The target was [ribosomal protein bS18]-alanine N-acetyltransferase from Bacillota, an enzyme that acetylates the N terminus of bS18. The site comprised several strands and their neighbouring loops and helices, with a mixture of aromatic, aliphatic and polar side chains.

Target sequence: MRPEDLDRVVEIENSAFLTPWSRSSFEAELRSNSKAHYMVACEGEEVVAYIGAWFIFEEAHITNIAVDSSRRGRGIGDRLLTEFVEYCRARSIKRMTLEVRKSNEVAIRLYKKHDFKTLGVRKGYYTDTGEDALLMWKVL

Starting binder, a 115-residue nanobody: QVQLQESGGGLVQAGGSLRLSCAVSGITSEITAMYWYRQAPGKQRELVAIIRIVWGPSYADSAKGRFTISRDNTKNTVYLQMDNLKPEDTAVYYCNALAIRKNYWGQGTQVTVSS

Co-folded model of the target and the binder:
Amino acid sequence: MRPEDLDRVVEIENSAFLTPWSRSSFEAELRSNSKAHYMVACEGEEVVAYIGAWFIFEEAHITNIAVDSSRRGRGIGDRLLTEFVEYCRARSIKRMTLEVRKSNEVAIRLYKKHDFKTLGVRKGYYTDTGEDALLMWKVL
Amino acid sequence: QVQLQESGGGLVQAGGSLRLSCAVSGITSEITAMYWYRQAPGKQRELVAIIRIVWGPSYADSAKGRFTISRDNTKNTVYLQMDNLKPEDTAVYYCNALAIRKNYWGQGTQVTVSS
Repeated sequence: MRPEDLDRVVEIENSAFLTPWSRSSFEAELRSNSKAHYMVACEGEEVVAYIGAWFIFEEAHITNIAVDSSRRGRGIGDRLLTEFVEYCRARSIKRMTLEVRKSNEVAIRLYKKHDFKTLGVRKGYYTDTGEDALLMWKVL
Repeated sequence: QVQLQESGGGLVQAGGSLRLSCAVSGITSEITAMYWYRQAPGKQRELVAIIRIVWGPSYADSAKGRFTISRDNTKNTVYLQMDNLKPEDTAVYYCNALAIRKNYWGQGTQVTVSS
């Protein structure tokens, strides 16, 4: 992810999250957070998806993944996650972790396809809805 | 919101021990992980230890074998036990929490290790 990608990243972020990051938050993350790793997927020159994680020791905790709503159902998330797993492996990451809304069946199926396993449940983790989170992990 | 308050810092002789505490209040159900960071004069803030709700602790190489992070769920408190302290451990130690894409920081507590 480059500064030039941020116009589209912010558009996708605003449509995907109830409490979206600002453009300046993304800029600070790219410039100042050496633990943050972001990747974009493009169709031609247009950014259509992104994934981000924090690398902590030998672990990557996925903080977000989003696909442009007009481009969903085309395998973009699948390809992006495939590439990001390889990016992590190349950087000596040994485990990946994430939280996902229990109701997000599409995302859960995607993660299971990529060999993420359910480790546990955080009750009431998402305070906006009171919804539980699934904790998932992958060994690289 | 989450609020963090550190305590237990101070002056200690090399080879000594200190136990830092981080009292956690507010919406604790959103917390994924708790961290101890430190910042020595003229240096960038560095991660020392992490304790995850599900996964247990991990440590920076500089802390392994000397520091222990632990959690008391009944007191909503995270601890950093620091043994065999060295002058290079002198720093401000910060408690940090990750909760649903947001970081919360305490004000820090000074640890000074004299030779």

Residues were numbered sequentially along each chain, rather than by an antibody scheme. All structures and binding effects were computed, and none was measured experimentally. Each variant introduced swaps into the working design, the best nanobody up to that point.

The first variant carried N103G in CDR3. The starting design could not be placed reliably on the target, so N103 had no assignable contacts. Predicted affinity was higher, and this variant became the working design. A defined complex emerged in which G103 only grazed target W54, suggesting that glycine helped by making room or freeing the loop backbone.

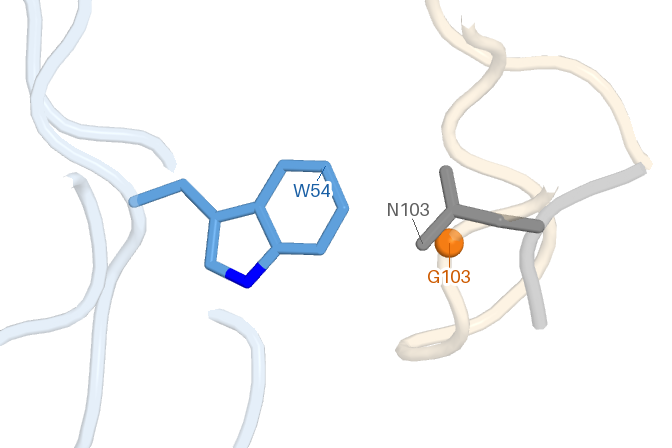
N103G beside target W54, with the old side chain in gray, the new residue in orange and target residues in blue. These views use one predicted model apiece and draw its polar contacts as dashes; a bond that most other predictions lack is treated as absent in the text.

N96D/A97T changed two CDR3 residues: N96 hydrogen-bonded to target K35, and A97 lightly touched target W54. The pair lowered predicted affinity and was dropped. No reliable complex was obtained, so there was no sign of the salt bridge that aspartate might have made with K35.

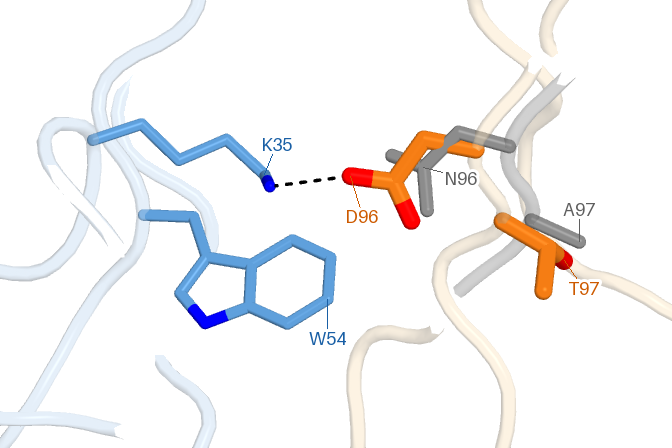
N96D/A97T with target K35 and W54.

In CDR2, V54Y replaced a valine resting against target L135. Predicted affinity was essentially unchanged, and valine stayed. The tyrosine reached target L119, R122 and L135 and hydrogen-bonded to R122, but this broader contact brought no evident benefit.

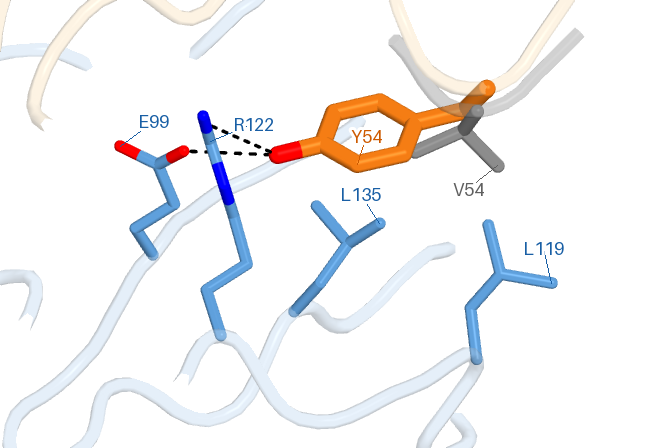
V54Y with target E99, L119, R122 and L135.

V54I/A97F altered the same valine along with the alanine beside target W54. Much lower predicted affinity ruled the pair out, and its binding orientation was uncertain. Because position 54 had accepted tyrosine, crowding by F97 seemed the likelier cause, although neither swap was tested alone.

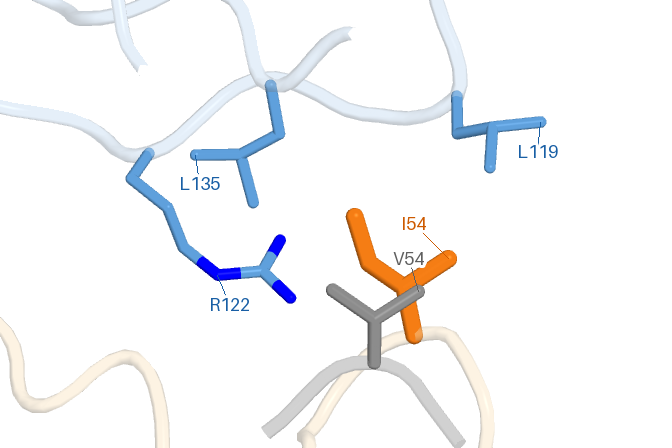
V54I with target L119, R122 and L135.

R52I/I53R exchanged neighbouring CDR2 residues, of which R52 formed a salt bridge with target E59 and I53 lay against target R122. Predicted affinity fell sharply, and the exchange was discarded. No dependable pose remained. Placing arginine near target R122 may have been unfavourable, but its effect could not be separated from that of R52I.

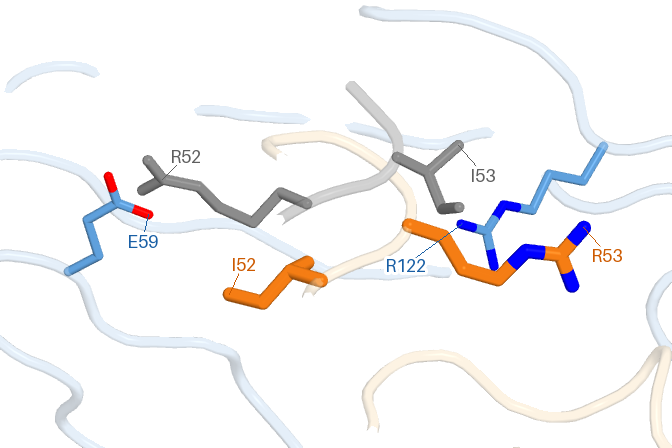
R52I/I53R with target E59 and R122.

I27Y/N96W put aromatic rings in place of a CDR1 isoleucine that brushed target T127 and the asparagine bonded to target K35. This variant had far lower predicted affinity and was set aside. Its interface could not be resolved. Both variants that replaced N96 had now fared poorly, hinting that a small amide suited that position, though each included a second swap.

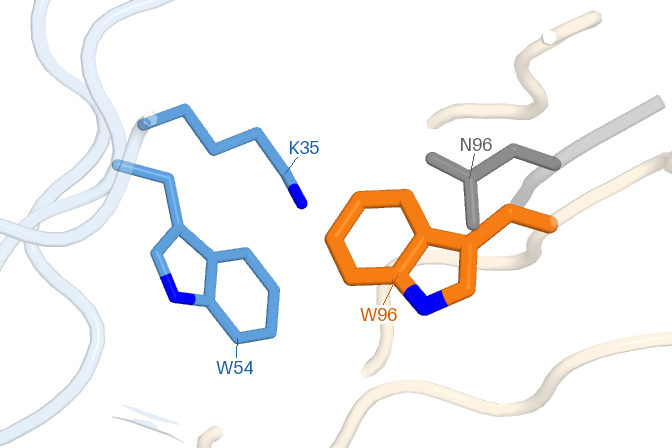
N96W with target K35 and W54.

S58W enlarged a CDR2 serine that sat against target F57. The result was a steep drop in predicted affinity, so serine was retained. The nanobody no longer had a well-defined placement, possibly because the rigid indole could not fit beside F57.

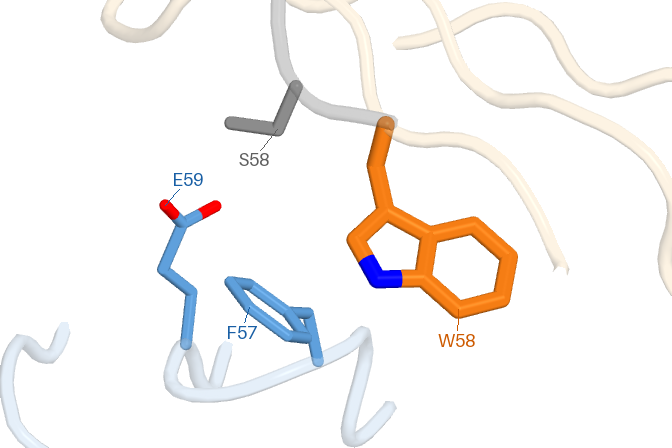
S58W with target F57 and E59.

L98P/R101Q involved two CDR3 residues. L98 contacted target W54, H61 and T63, while binder R101 formed a salt bridge with target E13, lay against F17, W21 and T63, and hydrogen-bonded to N64 and the T19 backbone. Predicted affinity was much lower, and neither swap was kept. No convincing complex formed in the model. Proline may have distorted the loop, and glutamine lacked the charge and reach that probably sustained the arginine's network.

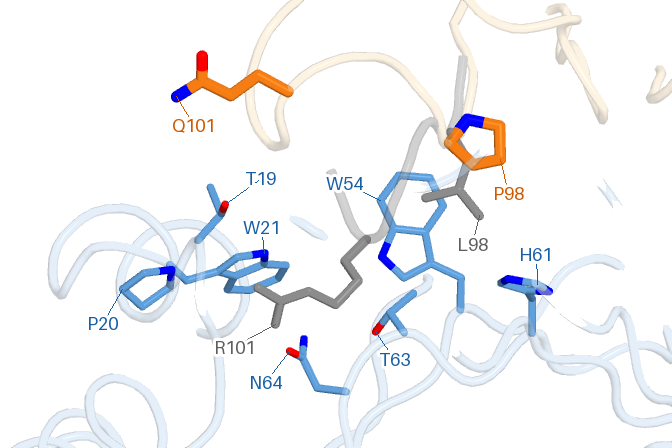
L98P/R101Q laid onto the earlier design's pose, with target T19, P20, W21, W54, H61, T63 and N64.

Y35R/I53F replaced the CDR1 tyrosine covering target W54 and I56, and the isoleucine beside target R122. With predicted affinity lower, the working design stood. The new contacts could not be assigned, but bringing a charge onto the hydrophobic W54 and I56 surface was a plausible cost.

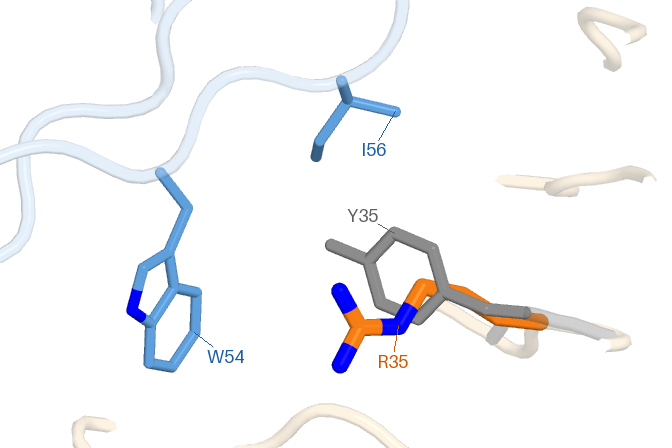
Y35R with target W54 and I56.

T32S/S58R changed a CDR1 threonine hydrogen-bonded to target E99 and Y125, together with the serine on target F57. Predicted affinity rose, and both swaps entered the working design. S32 made only glancing contact with target H61, E99, R122 and Y125. R58 kept the F57 contact and formed salt bridges with target E58 and E59, despite lying near target R95. A flexible, positive side chain probably suited this acidic edge better than tryptophan had, although its contribution was not isolated.

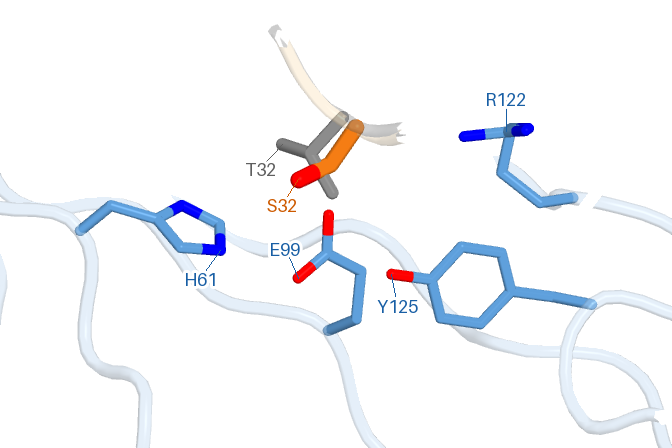
T32S with target H61, E99, R122 and Y125.

R52Q removed the charge from another arginine paired with target E59. It made little difference to predicted affinity and was not adopted. Q52 skimmed target E59, H61 and T97, binder W55 shifted from target L119 towards E59 and R95, and binder R58 lost its bridge to E58. The salt bridge from position 52 therefore appeared dispensable in this setting.

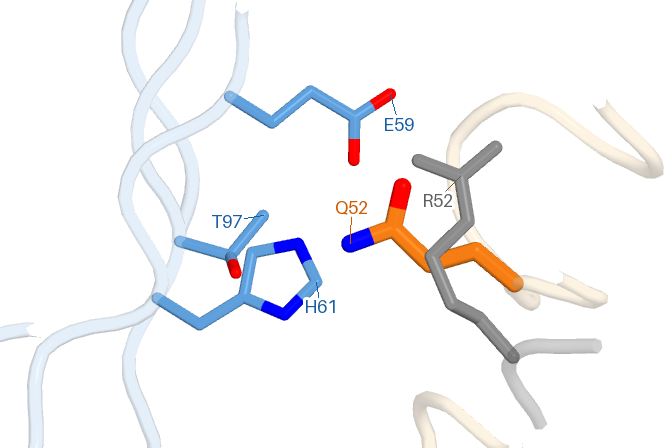
R52Q with target E59, H61 and T97.

W55L replaced a CDR2 tryptophan lying across target T97, L119 and W137. The swap gave higher predicted affinity and was carried forward. Leucine contacted L119 alone, while binder K102 gained contact with target W21. The smaller side chain may have let the nanobody settle more favourably, since the local contacts did not explain the gain.

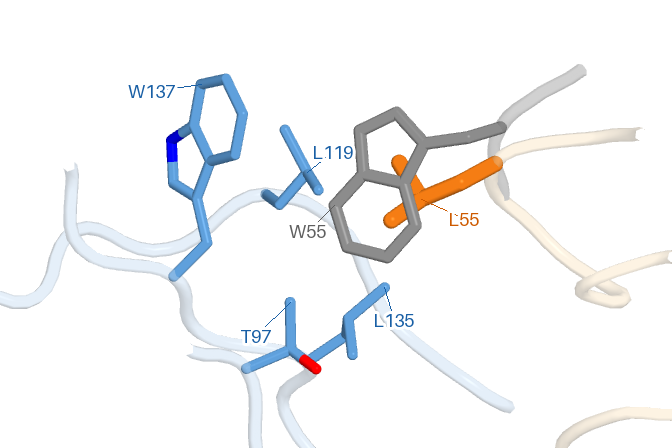
W55L with target T97, L119, L135 and W137.

L98R/I100R introduced charges into CDR3, where L98 met target W54, H61 and T63 and I100 met target Y125 and Y126. Predicted affinity increased, making this the working design. R98 still lay against W54 and T63 and added a salt bridge with target E99. R100 retained both tyrosine contacts and made a backbone hydrogen bond to Y125, although it approached the target's own R101. Elsewhere, binder R52 gained contact with target H61 and L55 with W137, while E30, Y37 and L47 of the binder lost some interactions. The long arginine side chains plausibly preserved packing while allowing polar bonds, but neither could be credited alone.

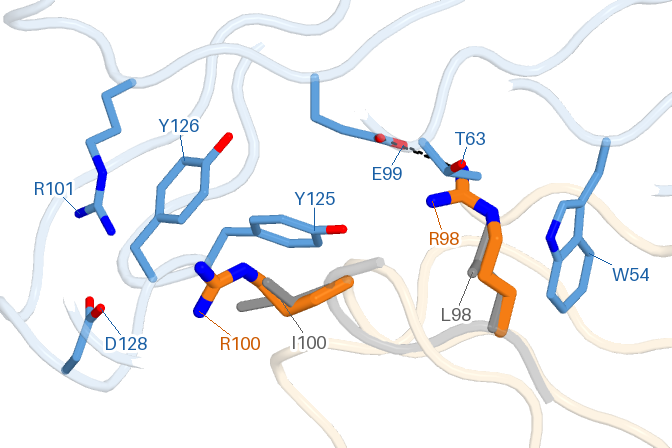
L98R/I100R with target W54, T63, E99, R101, Y125, Y126 and D128.

I50W enlarged a CDR2 residue seated on target I56 and F57. Predicted affinity dropped substantially, and isoleucine was kept. Tryptophan maintained those contacts and reached target E59, but binder S32 lost its bond to target Y125, R52 left H61, and R98 moved from T63 to H61. The added bulk appeared to disturb the surrounding interface.

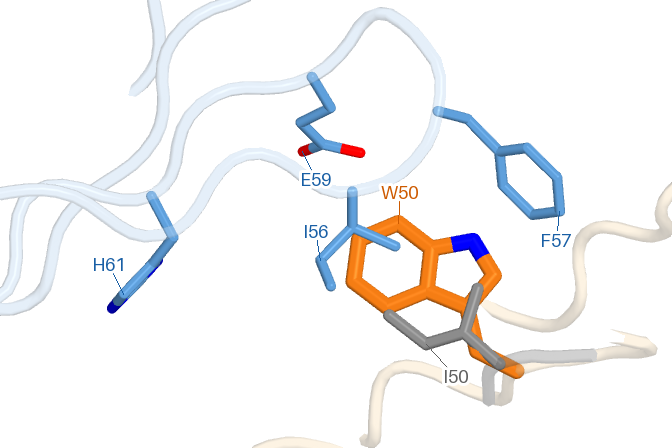
I50W with target I56, F57, E59 and H61.

L55F/R100I changed the leucine now touching target L119, L135 and W137 and reverted the arginine on target Y125 and Y126. The combination was far lower in predicted affinity and was rejected. It yielded no trustworthy pose. Earlier designs had accommodated both a large ring at 55 and isoleucine at 100, so the penalty may have depended on context, including R98.

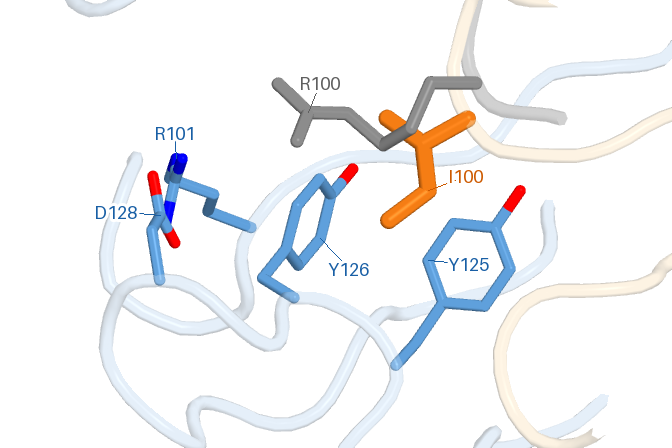
R100I with target R101, Y125, Y126 and D128.

I50L/R101N altered the isoleucine on target I56 and F57 and the arginine extending to target E13. A large fall in predicted affinity left the working design unchanged. L50 kept the same partners, whereas N101 reached only target T63, through packing and a hydrogen bond to its backbone. Binder R98 rearranged, and S32 lost the hydrogen bonds it had by then formed to target E99 and Y125. Loss of the arginine's network was the likelier cause, consistent with L98P/R101Q.

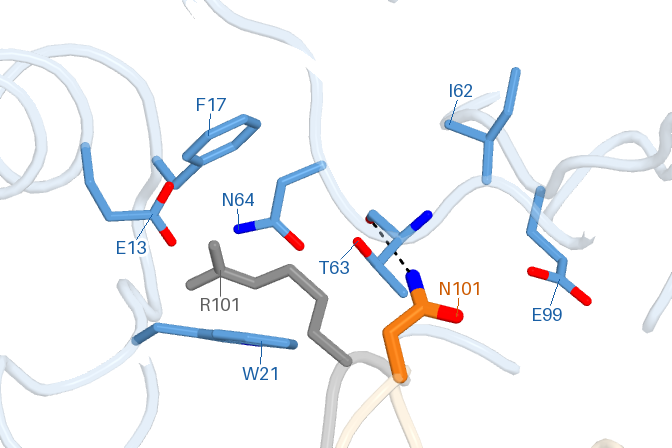
R101N with target E13, F17, W21, I62, T63, N64 and E99.

In CDR1, E30P/S32D replaced a glutamate hydrogen-bonded to the side chain and backbone of target T127, and the serine bonded to target E99 and Y125. Predicted affinity was markedly lower, and the swaps were not retained. P30 touched Y125 instead of T127. D32 bonded to Y125 and formed a salt bridge with target R122, but sat near the negative E99. Binder I27, S29 and R52 also lost contacts. Repulsion and a reshaped loop may have outweighed the new bridge.

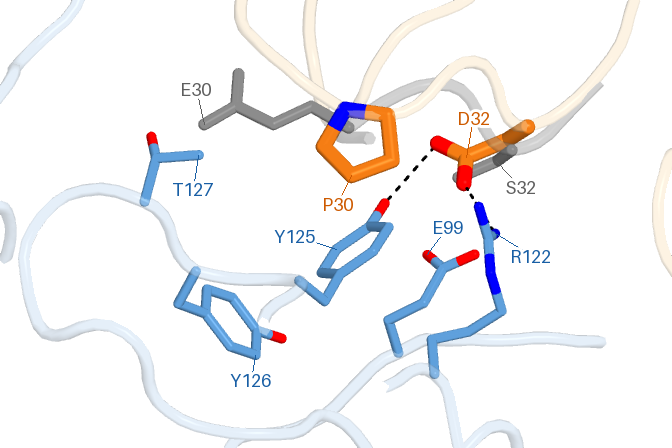
E30P/S32D with target E99, R122, Y125, Y126 and T127.

The best design overall carried T32S/W55L/S58R/L98R/I100R/N103G. Its predicted affinity was far higher than that of the starting nanobody, and its interface was modelled with confidence.

Final sequence: QVQLQESGGGLVQAGGSLRLSCAVSGITSEISAMYWYRQAPGKQRELVAIIRIVLGPRYADSAKGRFTISRDNTKNTVYLQMDNLKPEDTAVYYCNARARRKGYWGQGTQVTVSS

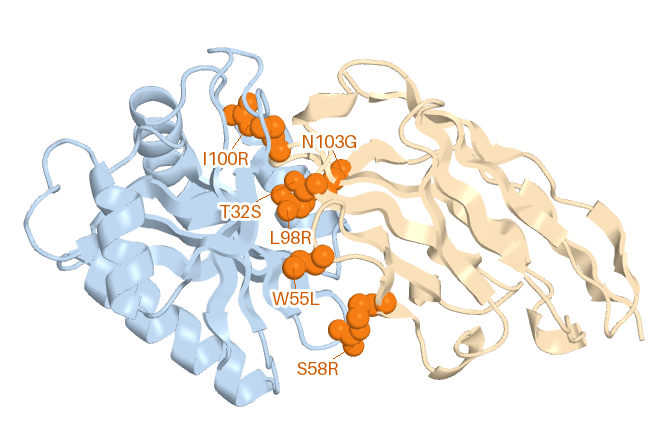
The final complex, with the target in pale blue, the binder in pale orange and side chains differing from the start as orange spheres.

Taken together, the predictions favoured a binder whose arginines paired with target carboxylates while lying against aromatic rings: R101 at target E13, F17 and W21, R98 at E99 and W54, and R58 at E58, E59 and F57. Binder R100 covered target Y125 and Y126, whereas the charge at binder position 52 appeared optional. The target's hydrophobic patches were suited by binder Y35 on W54 and I56, I50 on I56 and F57, and L55 on L119, L135 and W137. The favoured binder also had glycine at 103, a small hydroxyl side chain at 32 facing target E99 and Y125, and hydrogen bonds from E30 to target T127 and from N96 to target K35.

The predictions disfavoured tryptophan at binder positions 50 and 58 and preferred leucine to it at 55. On the weaker evidence of paired swaps, they also argued against shortening binder R101, enlarging 96 or 97, replacing I53, placing proline at 30 or 98, or setting an acid at 32 beside target E99.